# Design review: a minibinder for a fungal PRELI/MSF1 domain protein

This site asks a binder to cover nonpolar side chains on helices, strands and loops while also satisfying the charges and exposed backbone groups among them. The target was a PRELI/MSF1 domain-containing protein from Fungi incertae sedis, and the binder was 65 residues long.

Target sequence: MVKVYQHTFNYDHPWSLVTVAYWLRYPNPFASHVLSTDVIERTVDPTTGVLHTTRLILKRGLVPRWAQGLMKSNEAYILEESDIDPQTGTMVSVTRNITQKRVAYIEETQTLRRHPDDPERTQVKLEARFLSNLGWGLTSKIEAFCQRRFAKSSTRSRLGMSYILERLRETSKFPAAPWRPAPASSL

Starting binder: MKLRMDVRRRTRERIIRYEQKVDIDNFKGGTVEEIEEFYRMQFNADAEAKGGTLDIEFKEIPDNE

Co-folded model of the target and the binder:
């Protein structure tokens, strides 16, 4: 049985700044359960200009304590694969744990788009799926726990992003001007 | 036109280089400078978060390459 979490919200910041904050969101005061992040691959598609990034993330606390006896460690490796398309103003990021999958599998998709009505805002659609392969009637309990924990963690993640975004706005190191469409006649 | 992006990440022990070419003829909106700044911001954010340094160079490449 599969549990699903879905949420749509906005950041009150332009898309280009939100994509930058995405790389900086760890470490932050709201995400202490993330132990490390590492970019293991980054390329730009020569035809489309899409920036593809793969990160490896180490997190703690994937499953409830009563289920930890079914795991060798309270840590899990997460693979994050993302595409940033500057031409459409769209970022898609998919994360999934690649260890501990027998106990719990969590797949999250975030789609970040320029807000259609306001270039100073970014629309985010988040979807997560939770699967457990344990059987014995434990599947529903673990999936429900992961769903509740994910909902709480998602709220804290938004606070962490907002914190980073405010810091980025206050500094001159990252220009605030968003990418915008050129006039029909280009220079 | 193609934009060559040469990225060099300096660590304590080595310099890691890679090179990308991007065809920007089909880009809608954005000057060359805005396109360069977009990629610079993405790459620099990751390097800065990890306390490293990143050198990024752009070169315009004629269409006949």

All structures and binding outcomes were computed, and none was measured. Each variant carried binder mutations and was compared with its parent sequence, the best design up to that point.

## 1. Positions 30 and 46

This variant combined G to W at position 30, in a loop, with D to E at position 46, in the helix. G30 had grazed target W179 and R180, and D46 had grazed target W23, V39 and R42.

It showed far better predicted binding and became the parent sequence. W30 lay against target P86, W179, R180 and P181, while E46 closed onto target W23, V39 and R42. The larger side chains probably filled gaps, though their contributions could not be separated here.

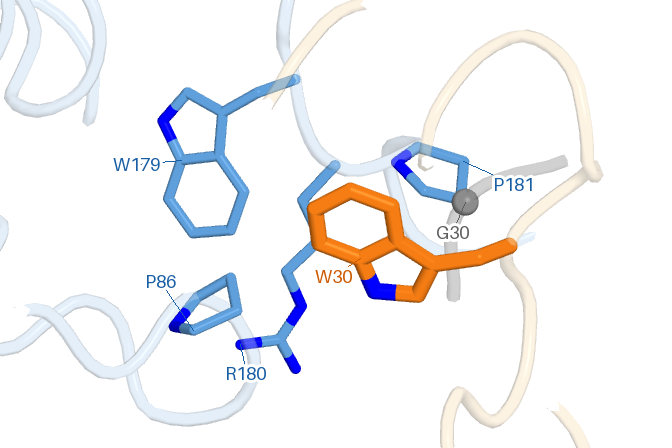
G to W at position 30, with the old side chain gray, the new one orange, and target P86, W179, R180 and P181 blue. Throughout, dashed lines are the polar contacts of just the one model drawn; a bond that most other predictions lack is treated as absent in the text.

## 2. Positions 49 and 50

In the helix, A to I at position 49 accompanied K to Q at position 50. A49 had touched target L24, while K50 had hydrogen-bonded to the target's T37 backbone and formed a salt bridge with its D38.

Affinity was estimated to be lower than the parent's, and both mutations were dropped. I49 still touched L24, but Q50 only skimmed the target. Losing the lysine's polar bonds was a plausible cause, although isoleucine may have contributed.

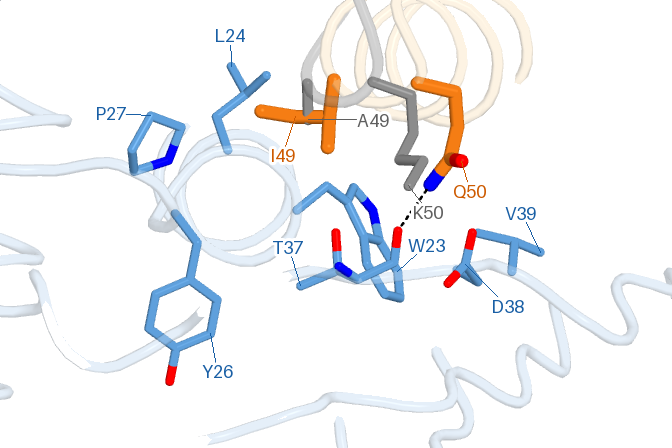
A to I at position 49 and K to Q at position 50, with target L24, T37, D38 and V39.

## 3. Position 21

K to Q at position 21 altered a second-strand residue that had brushed target V44 and P46. The mutation probably left binding about as tight, by the computed estimate, and was not kept. Q21 only brushed P46, suggesting a peripheral position.

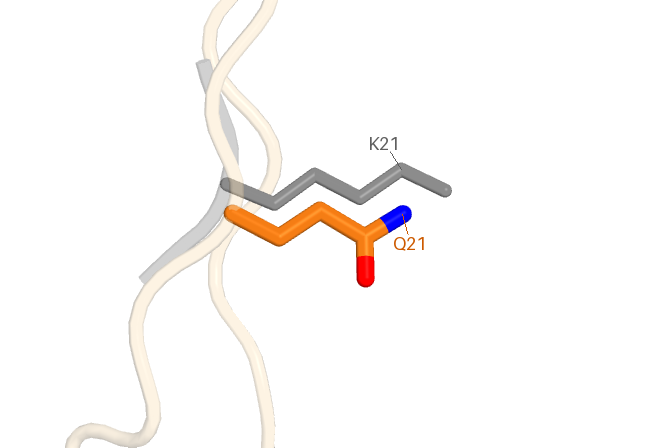
K to Q at position 21, with no target residue close enough to draw.

## 4. Position 44

N to L at position 44 replaced a helix residue that had scarcely reached target F174. Its predicted effect was to improve binding, and it was carried forward. L44 rested against F174, whose aromatic ring presumably suited a hydrocarbon neighbour better than a polar amide.

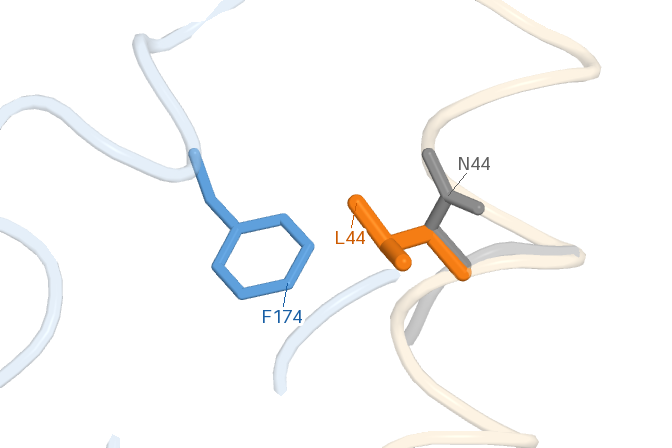
N to L at position 44, with target F174.

## 5. Positions 22 and 48

V to M at position 22 was paired with E to W at position 48. V22, in the second strand, had touched target V44. E48, in the helix, had contacted target F174 and formed a salt bridge with target K173.

Grafting both onto the parent left its modelled grip essentially unchanged, and neither was kept. M22 additionally reached target P46, while W48 met target L24 and F174 and hydrogen-bonded to the target's P175 backbone. These gains may have offset losing the salt bridge and binder Q42's backbone hydrogen bond to target R42.

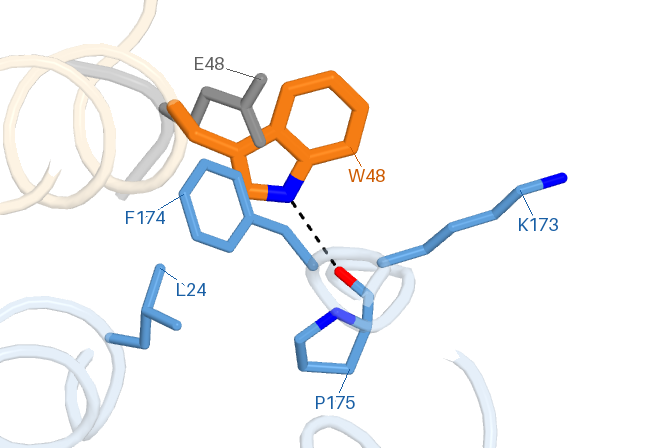
E to W at position 48, with target L24, K173, F174 and P175.

## 6. Position 39

Y to I at position 39 changed a helix residue that had leaned on target V44 and hydrogen-bonded to the backbone of target G49. The variant showed far poorer predicted binding and was discarded. I39 made no consistent target contact, probably because isoleucine lacks both the ring's reach and its hydroxyl.

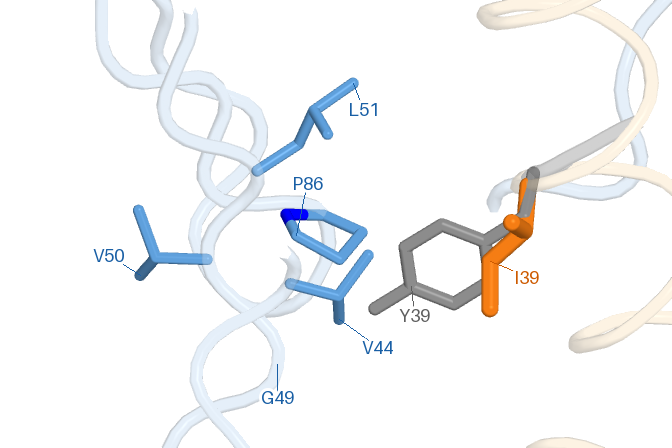
Y to I at position 39, with target V44, G49, V50, L51 and P86.

## 7. Position 43

F to Q at position 43 replaced a helix side chain lying against target R42 and L51. Estimated affinity fell far below that of the parent, which was retained. The variant could not be placed reliably on the target, so its contacts were unknown. The ring may have supplied nonpolar packing that an amide could not.

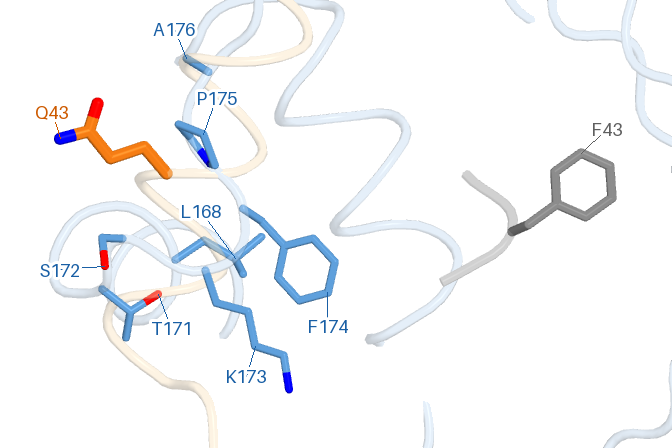
F to Q at position 43, overlaid on the parent's pose, with target L168 and T171 through A176.

## 8. Position 48

E to W at position 48 was next tried alone, replacing the glutamate beside target K173 and F174. The binder was predicted to hold about as tightly, and the parent stood. W48 spread across target L24, F174, P175, A177 and P178 and again hydrogen-bonded to the P175 backbone. This appeared to be an even trade for the salt bridge.

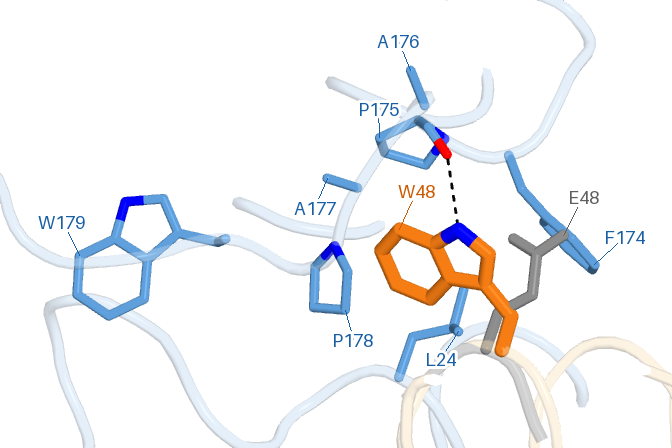
E to W at position 48, with target L24 and F174 through W179.

## 9. Position 46

E to D at position 46 restored the starting residue where glutamate had contacted target W23, V39 and R42. The computed effect was to reduce binding, so E46 stayed. D46 retained only V39. Since both residues are acidic, the extra methylene's reach probably explained the difference, and some of the gain in variant 1.

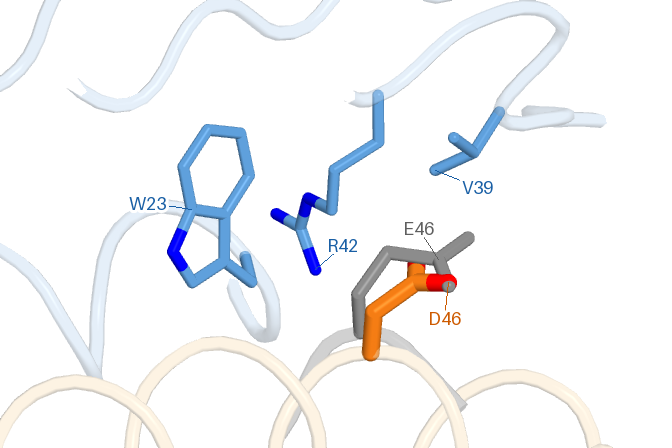
E to D at position 46, with target W23, V39 and R42.

## 10. Position 26

N to R at position 26 altered a loop residue hydrogen-bonded to the backbone of target T47. Adding it to the parent left the predicted grip much the same, and it was not adopted. R26 merely grazed target T47 and Q87, suggesting that the hydrogen bond had contributed little.

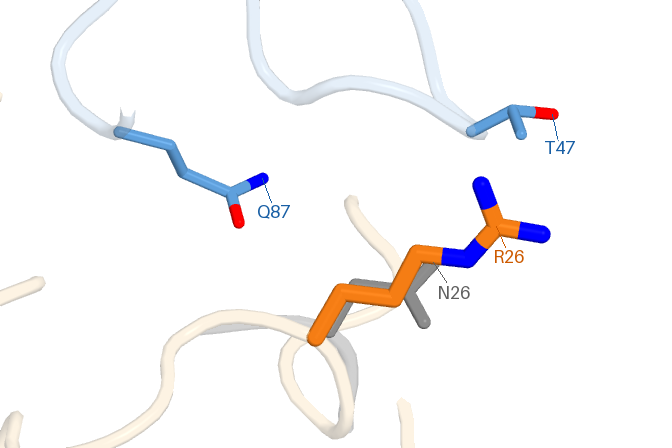
N to R at position 26, with target T47 and Q87.

## 11. Position 9

R to I at position 9 changed a first-strand residue with no persistent target contact. The variant showed better predicted binding and became the parent sequence.

I9 also stayed off the target. Elsewhere, binder E46 gained a salt bridge with target R42 and binder N26 a backbone hydrogen bond to target Q87, while the binder's helix lost some packing. Isoleucine favors strands and may have steadied the fold, but direct contacts did not explain the result.

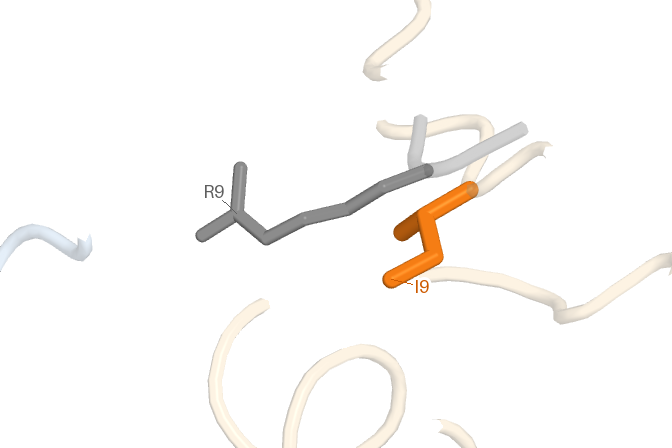
R to I at position 9, with no target residue close enough to draw.

## 12. Position 30

W to Y at position 30 exchanged the loop aromatic, which in this parent rested on target P86. Affinity was estimated to be close to the parent's, and W30 stayed. Y30 instead met target W179 and R180 and hydrogen-bonded to the R180 backbone. Either ring could apparently find a comparable seat.

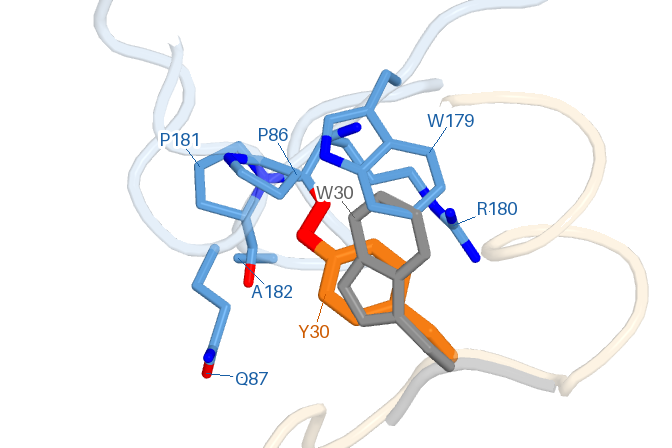
W to Y at position 30, with target P86, Q87 and W179 through A182.

## 13. Position 23

D to G at position 23 altered a second-strand residue whose backbone had hydrogen-bonded to that of target P46. Binding was expected to remain about as tight, and the mutation was not kept. G23 preserved the bond, which needs no side chain, and this likely explained the tolerance.

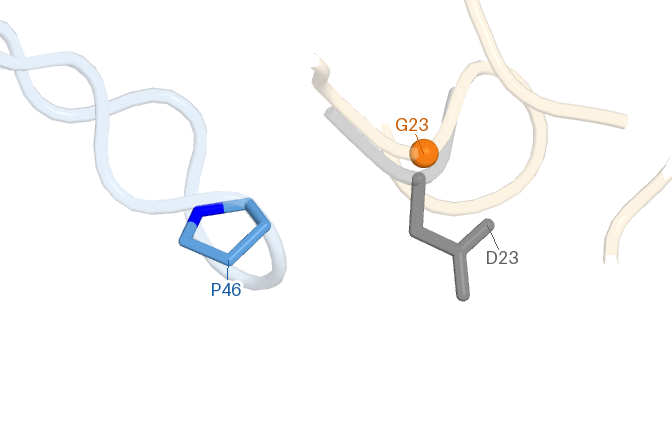
D to G at position 23, with target P46.

## 14. Position 45

A to Q at position 45 enlarged a helix residue set among target V20, W23, L24 and F174. The modelled effect was to reduce binding, so alanine remained. Q45 lost V20 but kept the others, and binder E46 lost its packing against target R42. A longer, polar side chain probably fitted this nonpolar patch poorly.

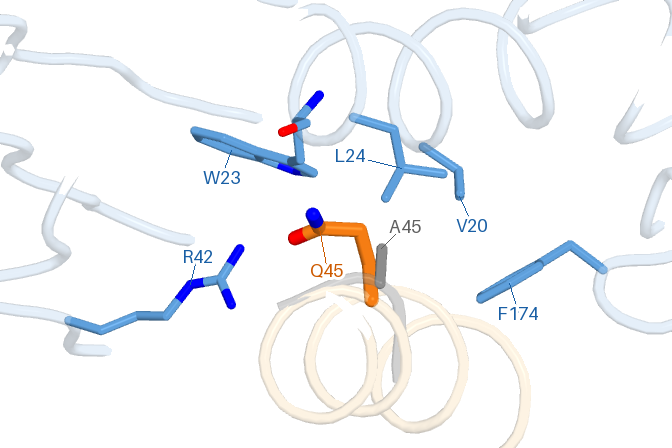
A to Q at position 45, with target V20, W23, L24, R42 and F174.

## 15. Position 20

Q to H at position 20 replaced a second-strand residue that had touched target T43 and V44 and hydrogen-bonded to the target backbone at R42 and V44. Grafting it on left the predicted grip roughly unchanged, and Q20 stayed. H20 kept the packing without those hydrogen bonds. Either they mattered little, or new contacts compensated, such as binder G29's backbone bond to target R180.

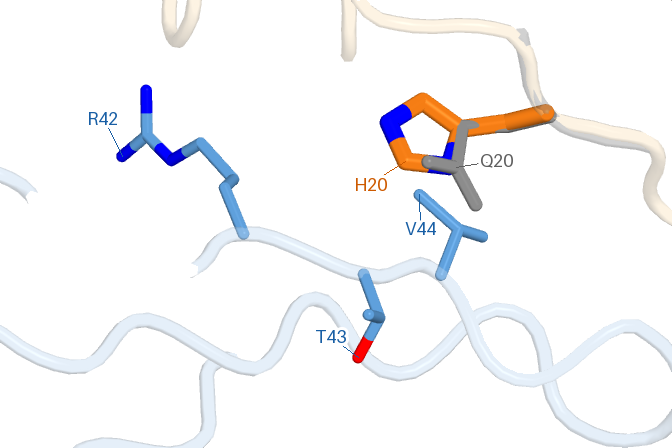
Q to H at position 20, with target R42, T43 and V44.

## 16. Position 12

R to K at position 12 changed a loop residue with no regular target contact. The variant showed essentially unchanged predicted binding and was not adopted. K12 likewise stayed clear of the target, so this charge-preserving swap probably had little to disturb.

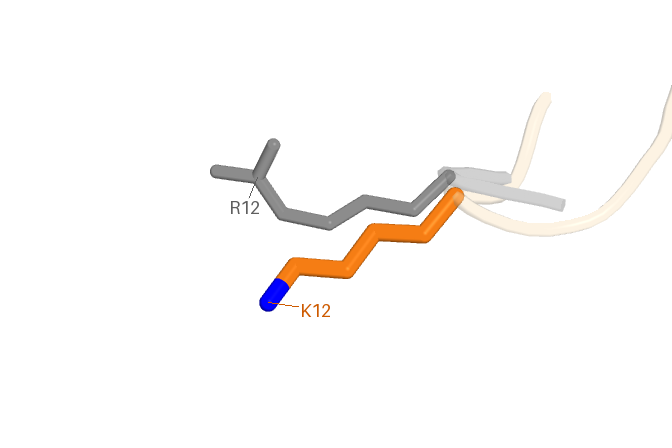
R to K at position 12, with no target residue close enough to draw.

## The resulting design

Variant 11 was the best overall, with far better predicted binding than the start. It carried R to I at position 9, G to W at position 30, N to L at position 44 and D to E at position 46.

Final binder: MKLRMDVRIRTRERIIRYEQKVDIDNFKGWTVEEIEEFYRMQFLAEAEAKGGTLDIEFKEIPDNE

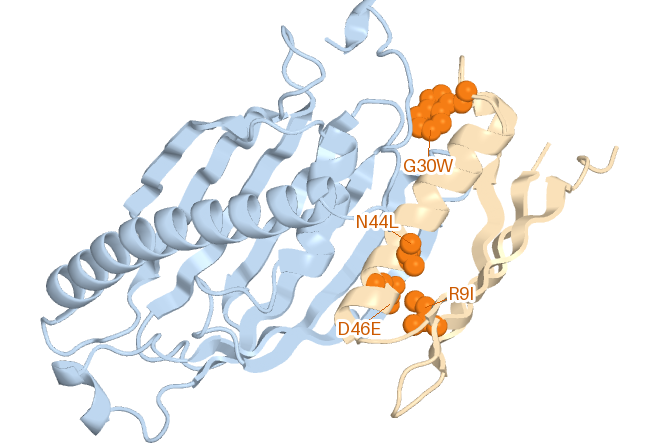
The whole final complex, with the target pale blue, the binder pale orange and side chains differing from the start as orange spheres.

## What this target wants

The predictions favored an interface carried by the binder's helix. Y39 reached the target's G49 backbone, aromatic F43 lay on target R42, and nonpolar L44 met target F174. Small A45 fitted among target V20, W23, L24 and F174, and E46 was long enough to reach R42. Binder F38 and Q42 also made extensive contacts but were never varied.

Outside the helix, the predictions favored isoleucine over arginine at binder position 9 and accepted either tryptophan or tyrosine at 30. The mutations tried at 12, 20 through 23, 26 and 48 made little predicted difference, even when they added contacts.

The predictions argued against losing the rings at 39 and 43, placing a larger polar residue at 45, or shortening the acid at 46. They also disfavored enlarging binder A49 while removing the charge of binder K50, though those mutations were only tested together.